Designing a minibinder for the glucitol operon activator protein

The target is the glucitol operon activator protein from Bacillaceae.

Target sequence: MWSTFFIVFASIWGLQFLLTHLQVKHYQSKIKEVSHRNSGYLGTGYYKKKLGNGAVMLIVCNEDSEIVEAKVMKGLTVFSRFKNSKRLLGMTLEDSKSSEFLSKKETNALTNAISMIENEMKKKREENEAWIS

Starting binder sequence: QPHKRRVTVVVADGADPDAAPDAPGGPVRIVVEEDEDDDETNVSFVLELNNNPEAVELFFRLFMEAPFNQ

The two are predicted to dock like this:
């Protein structure tokens, strides 16, 4: 009786560690897809409601503010995985903000990522202008 | 009701003060913005890409620690 309880409990905790490890390996494989780029910006936006549902957007843009990679994660569990969002490819950061094909959670996450990218691009342009002047 | 907003800048040059400062790849700048109120949590990361896989790994390590381990 108690032995069965410990075996079940240990199995549940072992499964949790395995699922977490597999999710980390999934993220690492997505890291490799972007790590070879020599220019542009990588931004992620994370949005979560207090009670559960959320989304993550992973955006890579070039120096012309065009999206060259876009990935979405629906939900924020150890089972969640990034999927390609092909409809965002080729859009500018500005145009992507008004996309109607994204859910509200995905739009919030996208806006978070894009705001960070835009701020960093602005800082880079200001540094370059000050250096040239 | 006021909400808390937090901006953190992580600057890593591929070496802490104990590591050699001449490491290739130059400084790594990762900007993290966190905005948490009663109903919603928003976290944002950005990294400029310059063909530095170690910087991208650091970025994702910070990302994994922020959203899923809280």
């Amino acid at each position: 009786m108690w032995s069965t309880f410990f075996i079940v409990f240990a199995s549940i905790w072992g499964l949790q560690f395995l699922l977490t490890h597999l999710q980390v390996k999934h993220y690492q494989s997505k890291i490799k897809e972007v790590s070879h780029r020599n220019s542009g910006y990588l931004g992620t936006g994370y949005y979560k409601k207090k009670l559960g549902n959320g989304a993550v957007m992973l955006i890579v843009c070039n120096e012309d503010s065009e999206i060259v990679e876009a990935k979405v994660m629906k939900g924020l569990t150890v089972f969640s995985r990034f999927k390609n969002s092909k409809r965002l490819l080729g859009m500018t950061l500005e145009d992507s903000k008004s996309s109607e094909f994204l859910s509200k959670k995905e739009t919030n996450a996208l806006t978070n990522a894009i705001s960070m990218i835009e701020n960093e691009m602005k800082k880079k342009r200001e540094e370059n202008e000050a250096w040239i002047s | 009701q006021p909400h808390k907003r937090r901006v953190t800048v992580v600057v890593a040059d591929g070496a802490d003060p104990d590591a050699a400062p001449d490491a290739p790849g130059g400084p790594v700048r990762i900007v993290v913005e966190e905005d948490e109120d009663d109903d919603e949590t928003n976290v944002s990361f950005v990294l400029e890409l310059n063909n530095n896989p170690e910087a991208v790994e650091l970025f994702f390590r910070l990302f994994m620690e922020a959203p899923f381990n809280q």

All structures and binding outcomes described here are computed predictions, not measurements.

1. What happens when the starting binder takes T41E, N50F and F60R? Its strand residue T41 pairs backbones with target K48, loop residue N50 grazes target R37 and N38, and helix residue F60 rests against target I31 and L58. The mutant ranks far lower, so the starting design remains the current lead. No reliable pose emerges. A charged arginine may suit those greasy neighbours poorly, though the other replacements could share the blame.

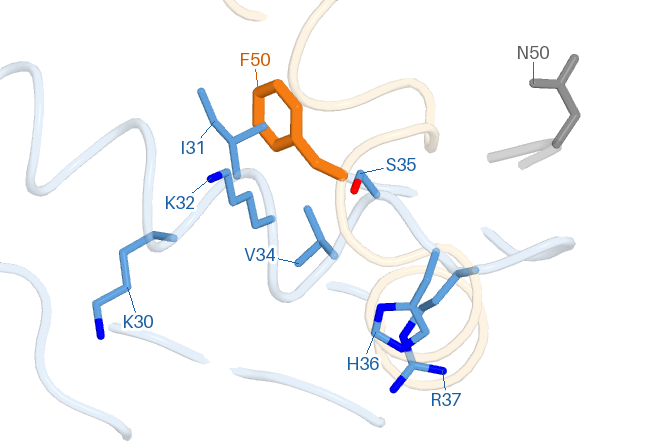
N50F laid onto the earlier pose, with the old side chain gray, the new one orange and target residues, including S35, H36 and R37, blue. Dashes in these pictures mark polar contacts in a single prediction; the description keeps to bonds found in a majority of the models.

2. How do V31R, D38W and V56I fare? In the binder, strand residue V31 touches target M116, loop residue D38 brushes target K50, and helix residue V56 meets target I31 and S35. Together the replacements are predicted to destabilize the complex. Binder R31 forms a salt bridge with target E120 but presses against the positive target K123, while binder I56 loses target I31. Repulsion and lost packing may outweigh the new bridge.

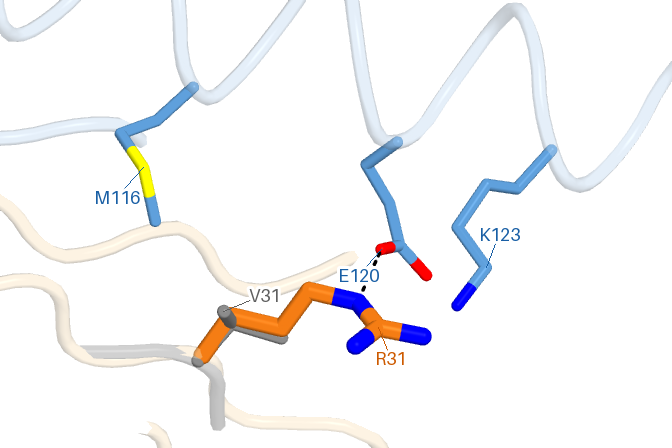
V31R with target M116, E120 and K123.

3. What about L49S, E57Q and F59Q? Binder loop residue L49 nestles among target R37, G40, Y41 and L42. On the binder helix, E57 skims target I31, and F59 lies against target L42 and T44. This mutant ranks far lower and cannot be placed with confidence. A likely reason is that two hydrophobic side chains around target L42 become polar at once.

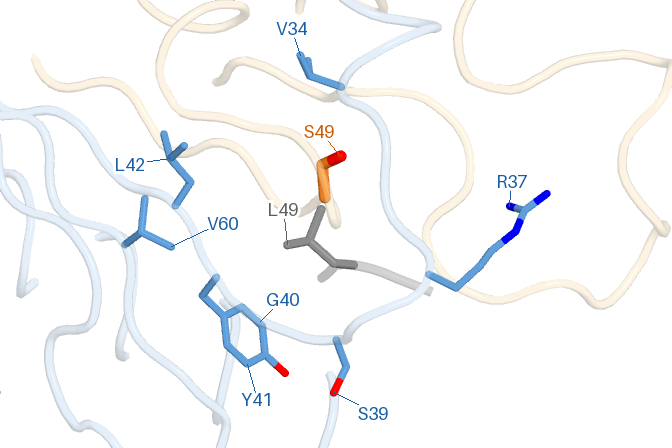
L49S with target residues including R37, G40, Y41 and L42.

4. Where do E40Q, S44E and N52D leave the design? On the binder strand, E40 hydrogen-bonds to target Y47, while S44 bonds to the backbone of target N112 and touches target M116. Binder loop residue N52 hardly reaches target S35. The set is predicted to destabilize the complex greatly, leaving no dependable pose. Glutamate may be too large, and too costly to bury, where serine fits against the target helix.

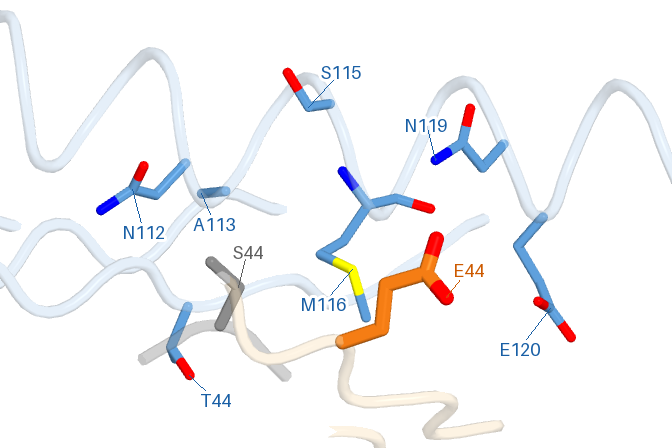
S44E laid onto the earlier pose, near target T44, N112, A113 and M116.

5. What follows from V32P, F45L and F63L? In the binder's strands, V32 grazes target M116 and F45 pairs backbones with target T44. Binder helix residue F63 sits among target Y27, T44, V56 and F82. The mutant ranks far below the current lead, and its placement is uncertain. Proline could disrupt the strand, since it lacks a backbone hydrogen-bond donor, and leucine may underfill the space around binder position 63.

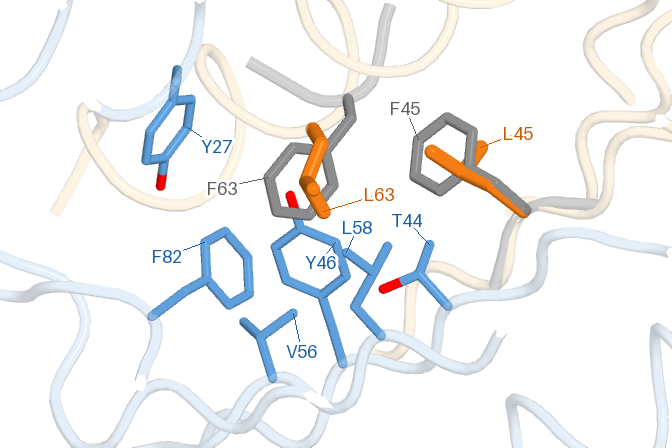
F63L and F45L with target Y27, T44, Y46, V56, L58 and F82.

6. How does the complex respond to R29E, E48D and F63H? Binder strand residues R29 and E48 form salt bridges with target E120 and K124, respectively, and binder F63 occupies the patch around target Y27 and V56. Strong destabilization is predicted, with no trustworthy pose. Histidine may be too polar for that patch, and aspartate too short for the bridge, but neither is tested alone.

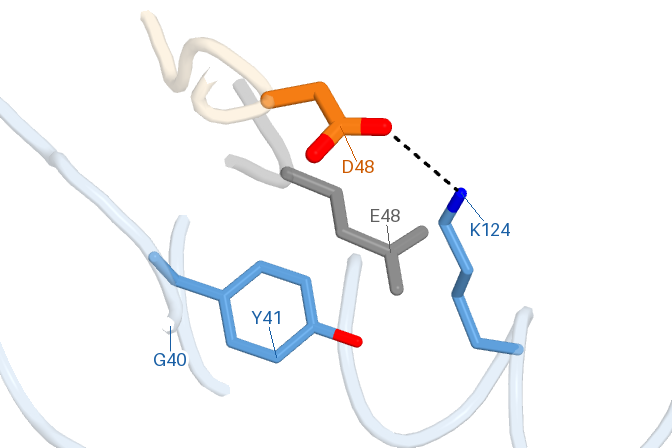
E48D with target G40, Y41 and K124.

7. What if R29E comes with P53A and F59Y? Binder R29 lies near target K123 as well as E120. In the binder helix, P53 brushes target S35 and F59 covers target L42 and T44. The ranking is essentially unchanged, and the current lead stays. Binder E29 now sits by the like-charged target E120 but bridges to target K123 and K124. Binder Y59 keeps the ring's packing and adds hydrogen bonding to target T44. This mixed-charge surface seems to accept either charge, suggesting that R29E alone does not explain the previous result.

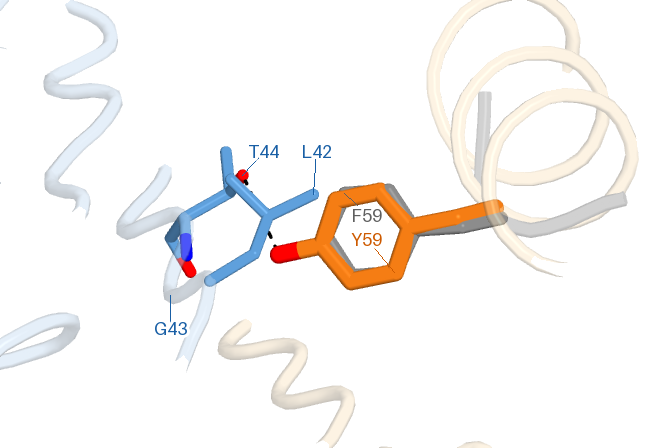
F59Y with target L42, G43 and T44.

8. What do L47F, F59L and P67M do? Binder strand residue L47 pairs backbones with target L42, which binder F59 also touches, and binder helix residue P67 leans on target Y46. The mutant ranks far lower, without a reliable pose to inspect. Moving aromatic bulk from helix to strand might spoil the fit around target L42.

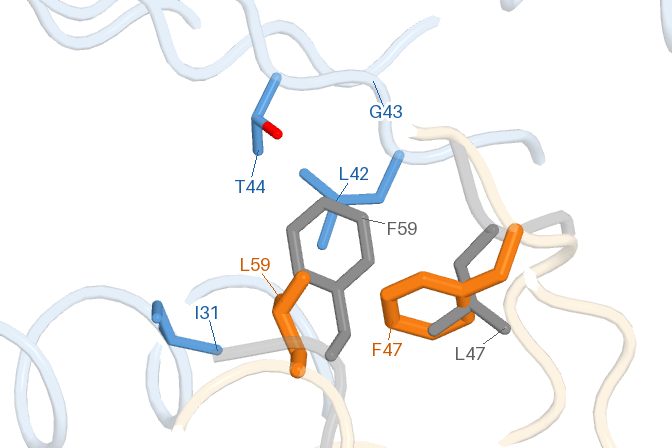
L47F and F59L with target I31, L42, G43 and T44.

9. What if P67M comes with F45M and H replacing F in F60H? Binder P67 touches target Y46, binder F45 pairs with target T44, and binder F60 contacts target I31 and L58. These replacements are predicted to stabilize the complex, and all three enter the current lead. Binder H60 hydrogen-bonds to the backbone of target V24 and lies against target Y27, Q28 and I31. Binder M67 spans target Y27 and Y46, while binder M45 preserves the pairing. A polar ring and a flexible hydrophobic chain plausibly fit this target helix better, though the credit cannot be divided.

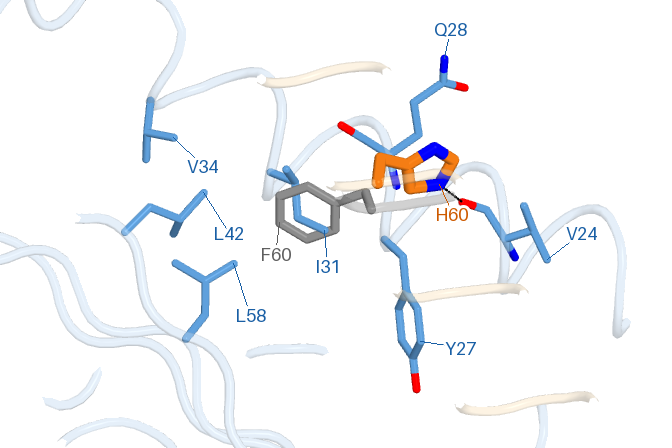
F60H with target residues including V24, Y27, Q28, I31 and L58.

10. How does the new lead take V43M, E57T and F63M? Its strand residue V43 pairs with and rests on target Y46. In its helix, E57 hydrogen-bonds to target Q28, and F63 contacts target Y27, T44, Y46 and V56. The mutant ranks lower. Binder M43 keeps its partner, T57 has no steady one, and M63 trades target Y46 and V56 for I31. Losing the aromatic ring or the hydrogen bond could account for the drop.

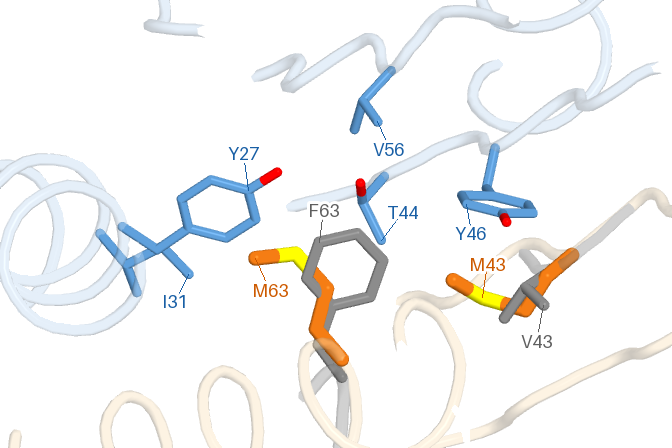
F63M and V43M with target Y27, I31, T44, Y46 and V56.

11. What comes of T41V, V43I and E48R, all on the binder's pairing strand? Binder T41 and V43 both touch target Y46. Binder E48 rests on target Y41 and bridges to target K124, close to the negative target E63. The mutant ranks higher and becomes the current lead. Binder R48 keeps target Y41 and forms salt bridges with target E120 and E127. Binder V41 adds packing against target K50, binder E36 gains a bridge to that lysine, and binder I43 keeps the same contacts. Better charge matching and extra packing may both contribute.

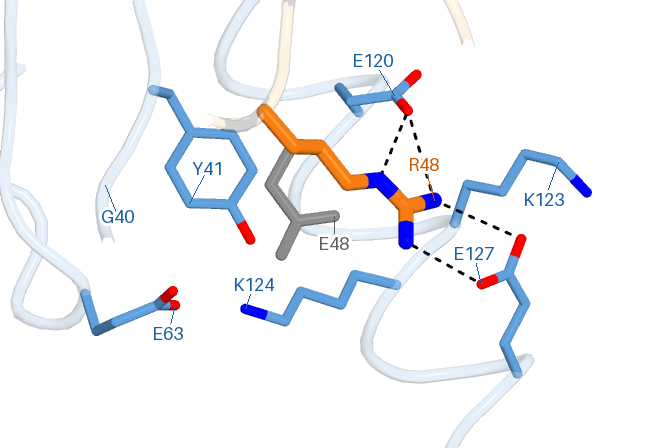
E48R with target residues including Y41, E63, E120, K124 and E127.

12. What is the effect of F59L with the reversals M45F and H60F? Binder F59 touches target L42 and T44, binder M45 pairs with target T44, and binder H60 hydrogen-bonds to the backbone at target V24 and Q28. The combination is predicted to destabilize the complex. Binder F45 keeps the pairing, but L59 loses target T44, and binder F60 returns to target I31 and L58 without the hydrogen bonds. Nearby binder residues also lose contacts with target V24, Y27 and Q28, suggesting a looser fit between the helices.

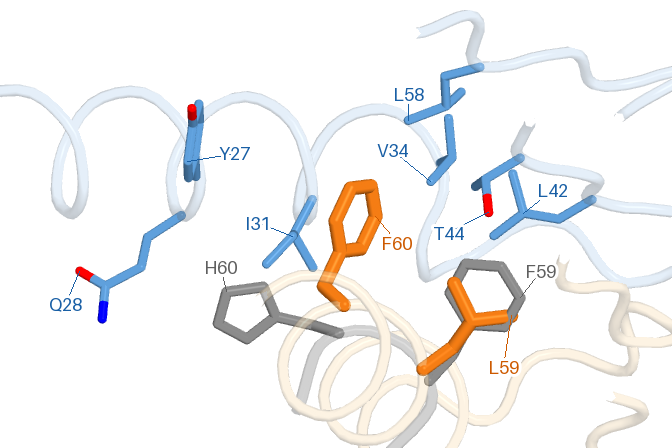
H60F and F59L with target residues including Y27, Q28, I31, L42, T44 and L58.

13. How do the shorter side chains of R29N, E33D and E36D perform? Along the binder's second strand, R29 bridges to target E120, E33 touches target M116, and E36 bridges to target K50. This mutant ranks far lower. Binder N29 only skims target M116 and K123, and neither aspartate holds a steady contact. Both acidic positions keep their charge, so lost reach is a plausible cause, along with the missing charge at binder position 29.

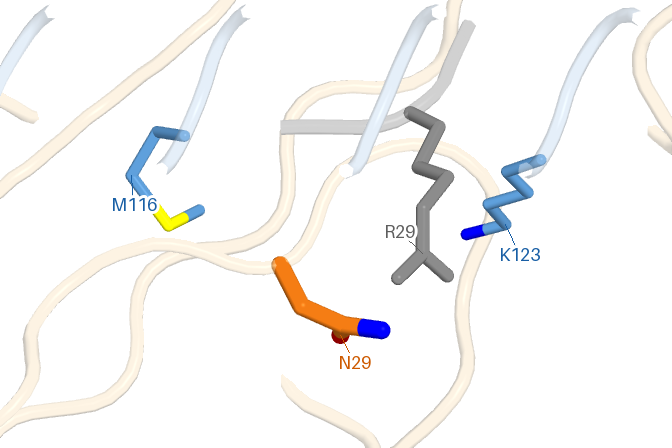
R29N, with the old binder laid onto the new pose, beside target M116 and K123.

14. Where do N42D, I43F and H60N place the design? Binder strand residue N42 hydrogen-bonds to target N112, binder I43 lies on target Y46, and binder H60 engages target V24, Y27, Q28 and I31. They are predicted to destabilize the complex severely. Binder D42 loses its hydrogen bond, N60 retains only packing against target Q28 and I31, and binder F43 still meets target Y46. The lost hydrogen bonds probably matter, as may the salt bridge that disappears between binder E36 and target K50.

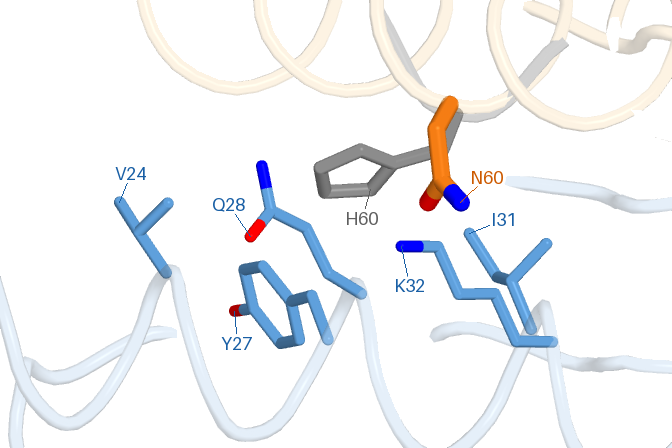
H60N with target V24, Y27, Q28, I31 and K32.

15. What happens with D37E, N50H and M64I? Binder strand residue D37 makes a backbone hydrogen bond to target K50, loop residue N50 grazes target R37 and N38, and helix residue M64 touches target V24 and Y27. The mutant ranks below the current lead. Binder E37 has no steady contact, H50 remains peripheral, and I64 loses target V24. The missing bond and isoleucine's shorter reach are both reasonable explanations.

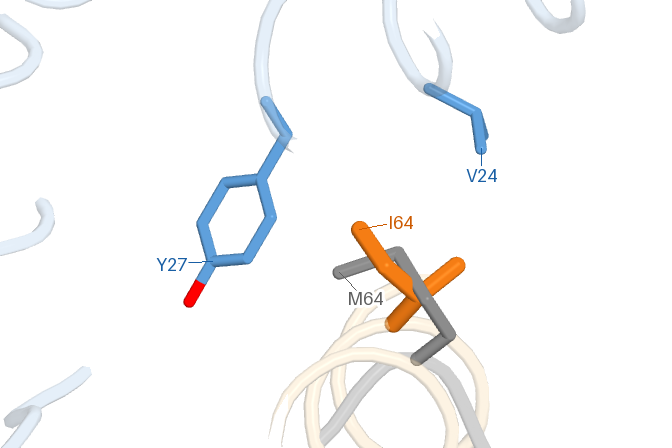
M64I with target V24 and Y27.

16. What about R48K, N50D and F59I? Binder R48 bridges to target E120 and E127, binder N50 brushes target R37 and N38, and binder F59 covers target L42 and T44. A large destabilization is predicted. Binder K48 bridges to target E63 instead, D50 stays at the margin, and I59 scarcely reaches target L42. Keeping a positive charge or a hydrophobic side chain is apparently not enough when length and shape change.

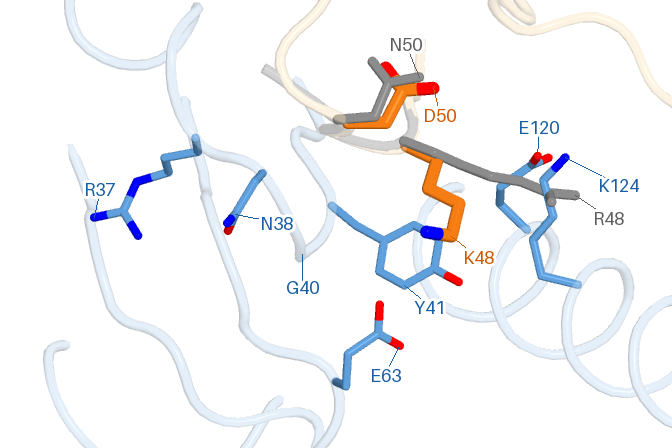
R48K and N50D with target residues including R37, N38, Y41, E63, E120 and K124.

The best design overall is mutant 11, which carries T41V, V43I, F45M, E48R, F60H and P67M. It ranks far higher than the start, and its interface is predicted with confidence.

Final binder sequence: QPHKRRVTVVVADGADPDAAPDAPGGPVRIVVEEDEDDDEVNISMVLRLNNNPEAVELFHRLFMEAMFNQ

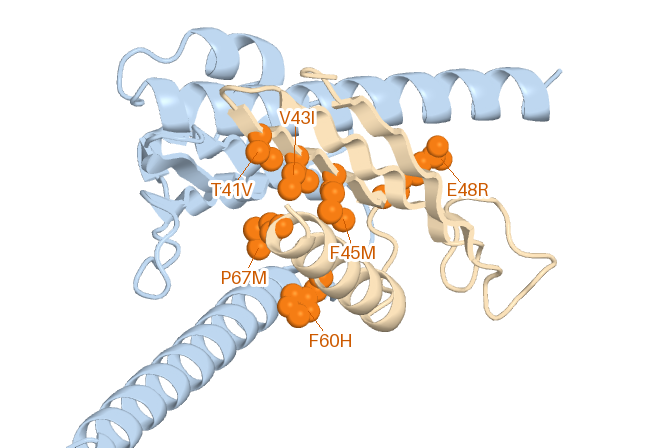
The whole final complex, with the target pale blue, the binder pale orange and side chains that differ from the start as orange spheres.

The predictions favor a binder strand, positions 41 to 48, that pairs with the backbone of target L42 to K48. Along it, they favor binder V41 and I43 over target Y46, small polar N42 and S44 against target N112, and binder V46 against target M116 and I117. Arginine at binder position 48 reaches target E120 and E127, and hydrophobic binder L49 sits by target L42. On the binder's neighbouring strand, long charged side chains appear to suit positions 29, 33 and 36.

On the binder helix, the favored pattern is phenylalanine or tyrosine at 59, a hydrogen-bonding histidine at 60, phenylalanine at 63, and methionines at 64 and 67 around target Y27. Because replacements always come in groups, each preference is an inference. The predictions argue against removing the binder's rings at 59 and 63, adding charge at 42, 44 or 60, and shortening side chains that reach the target, even when the swap looks conservative.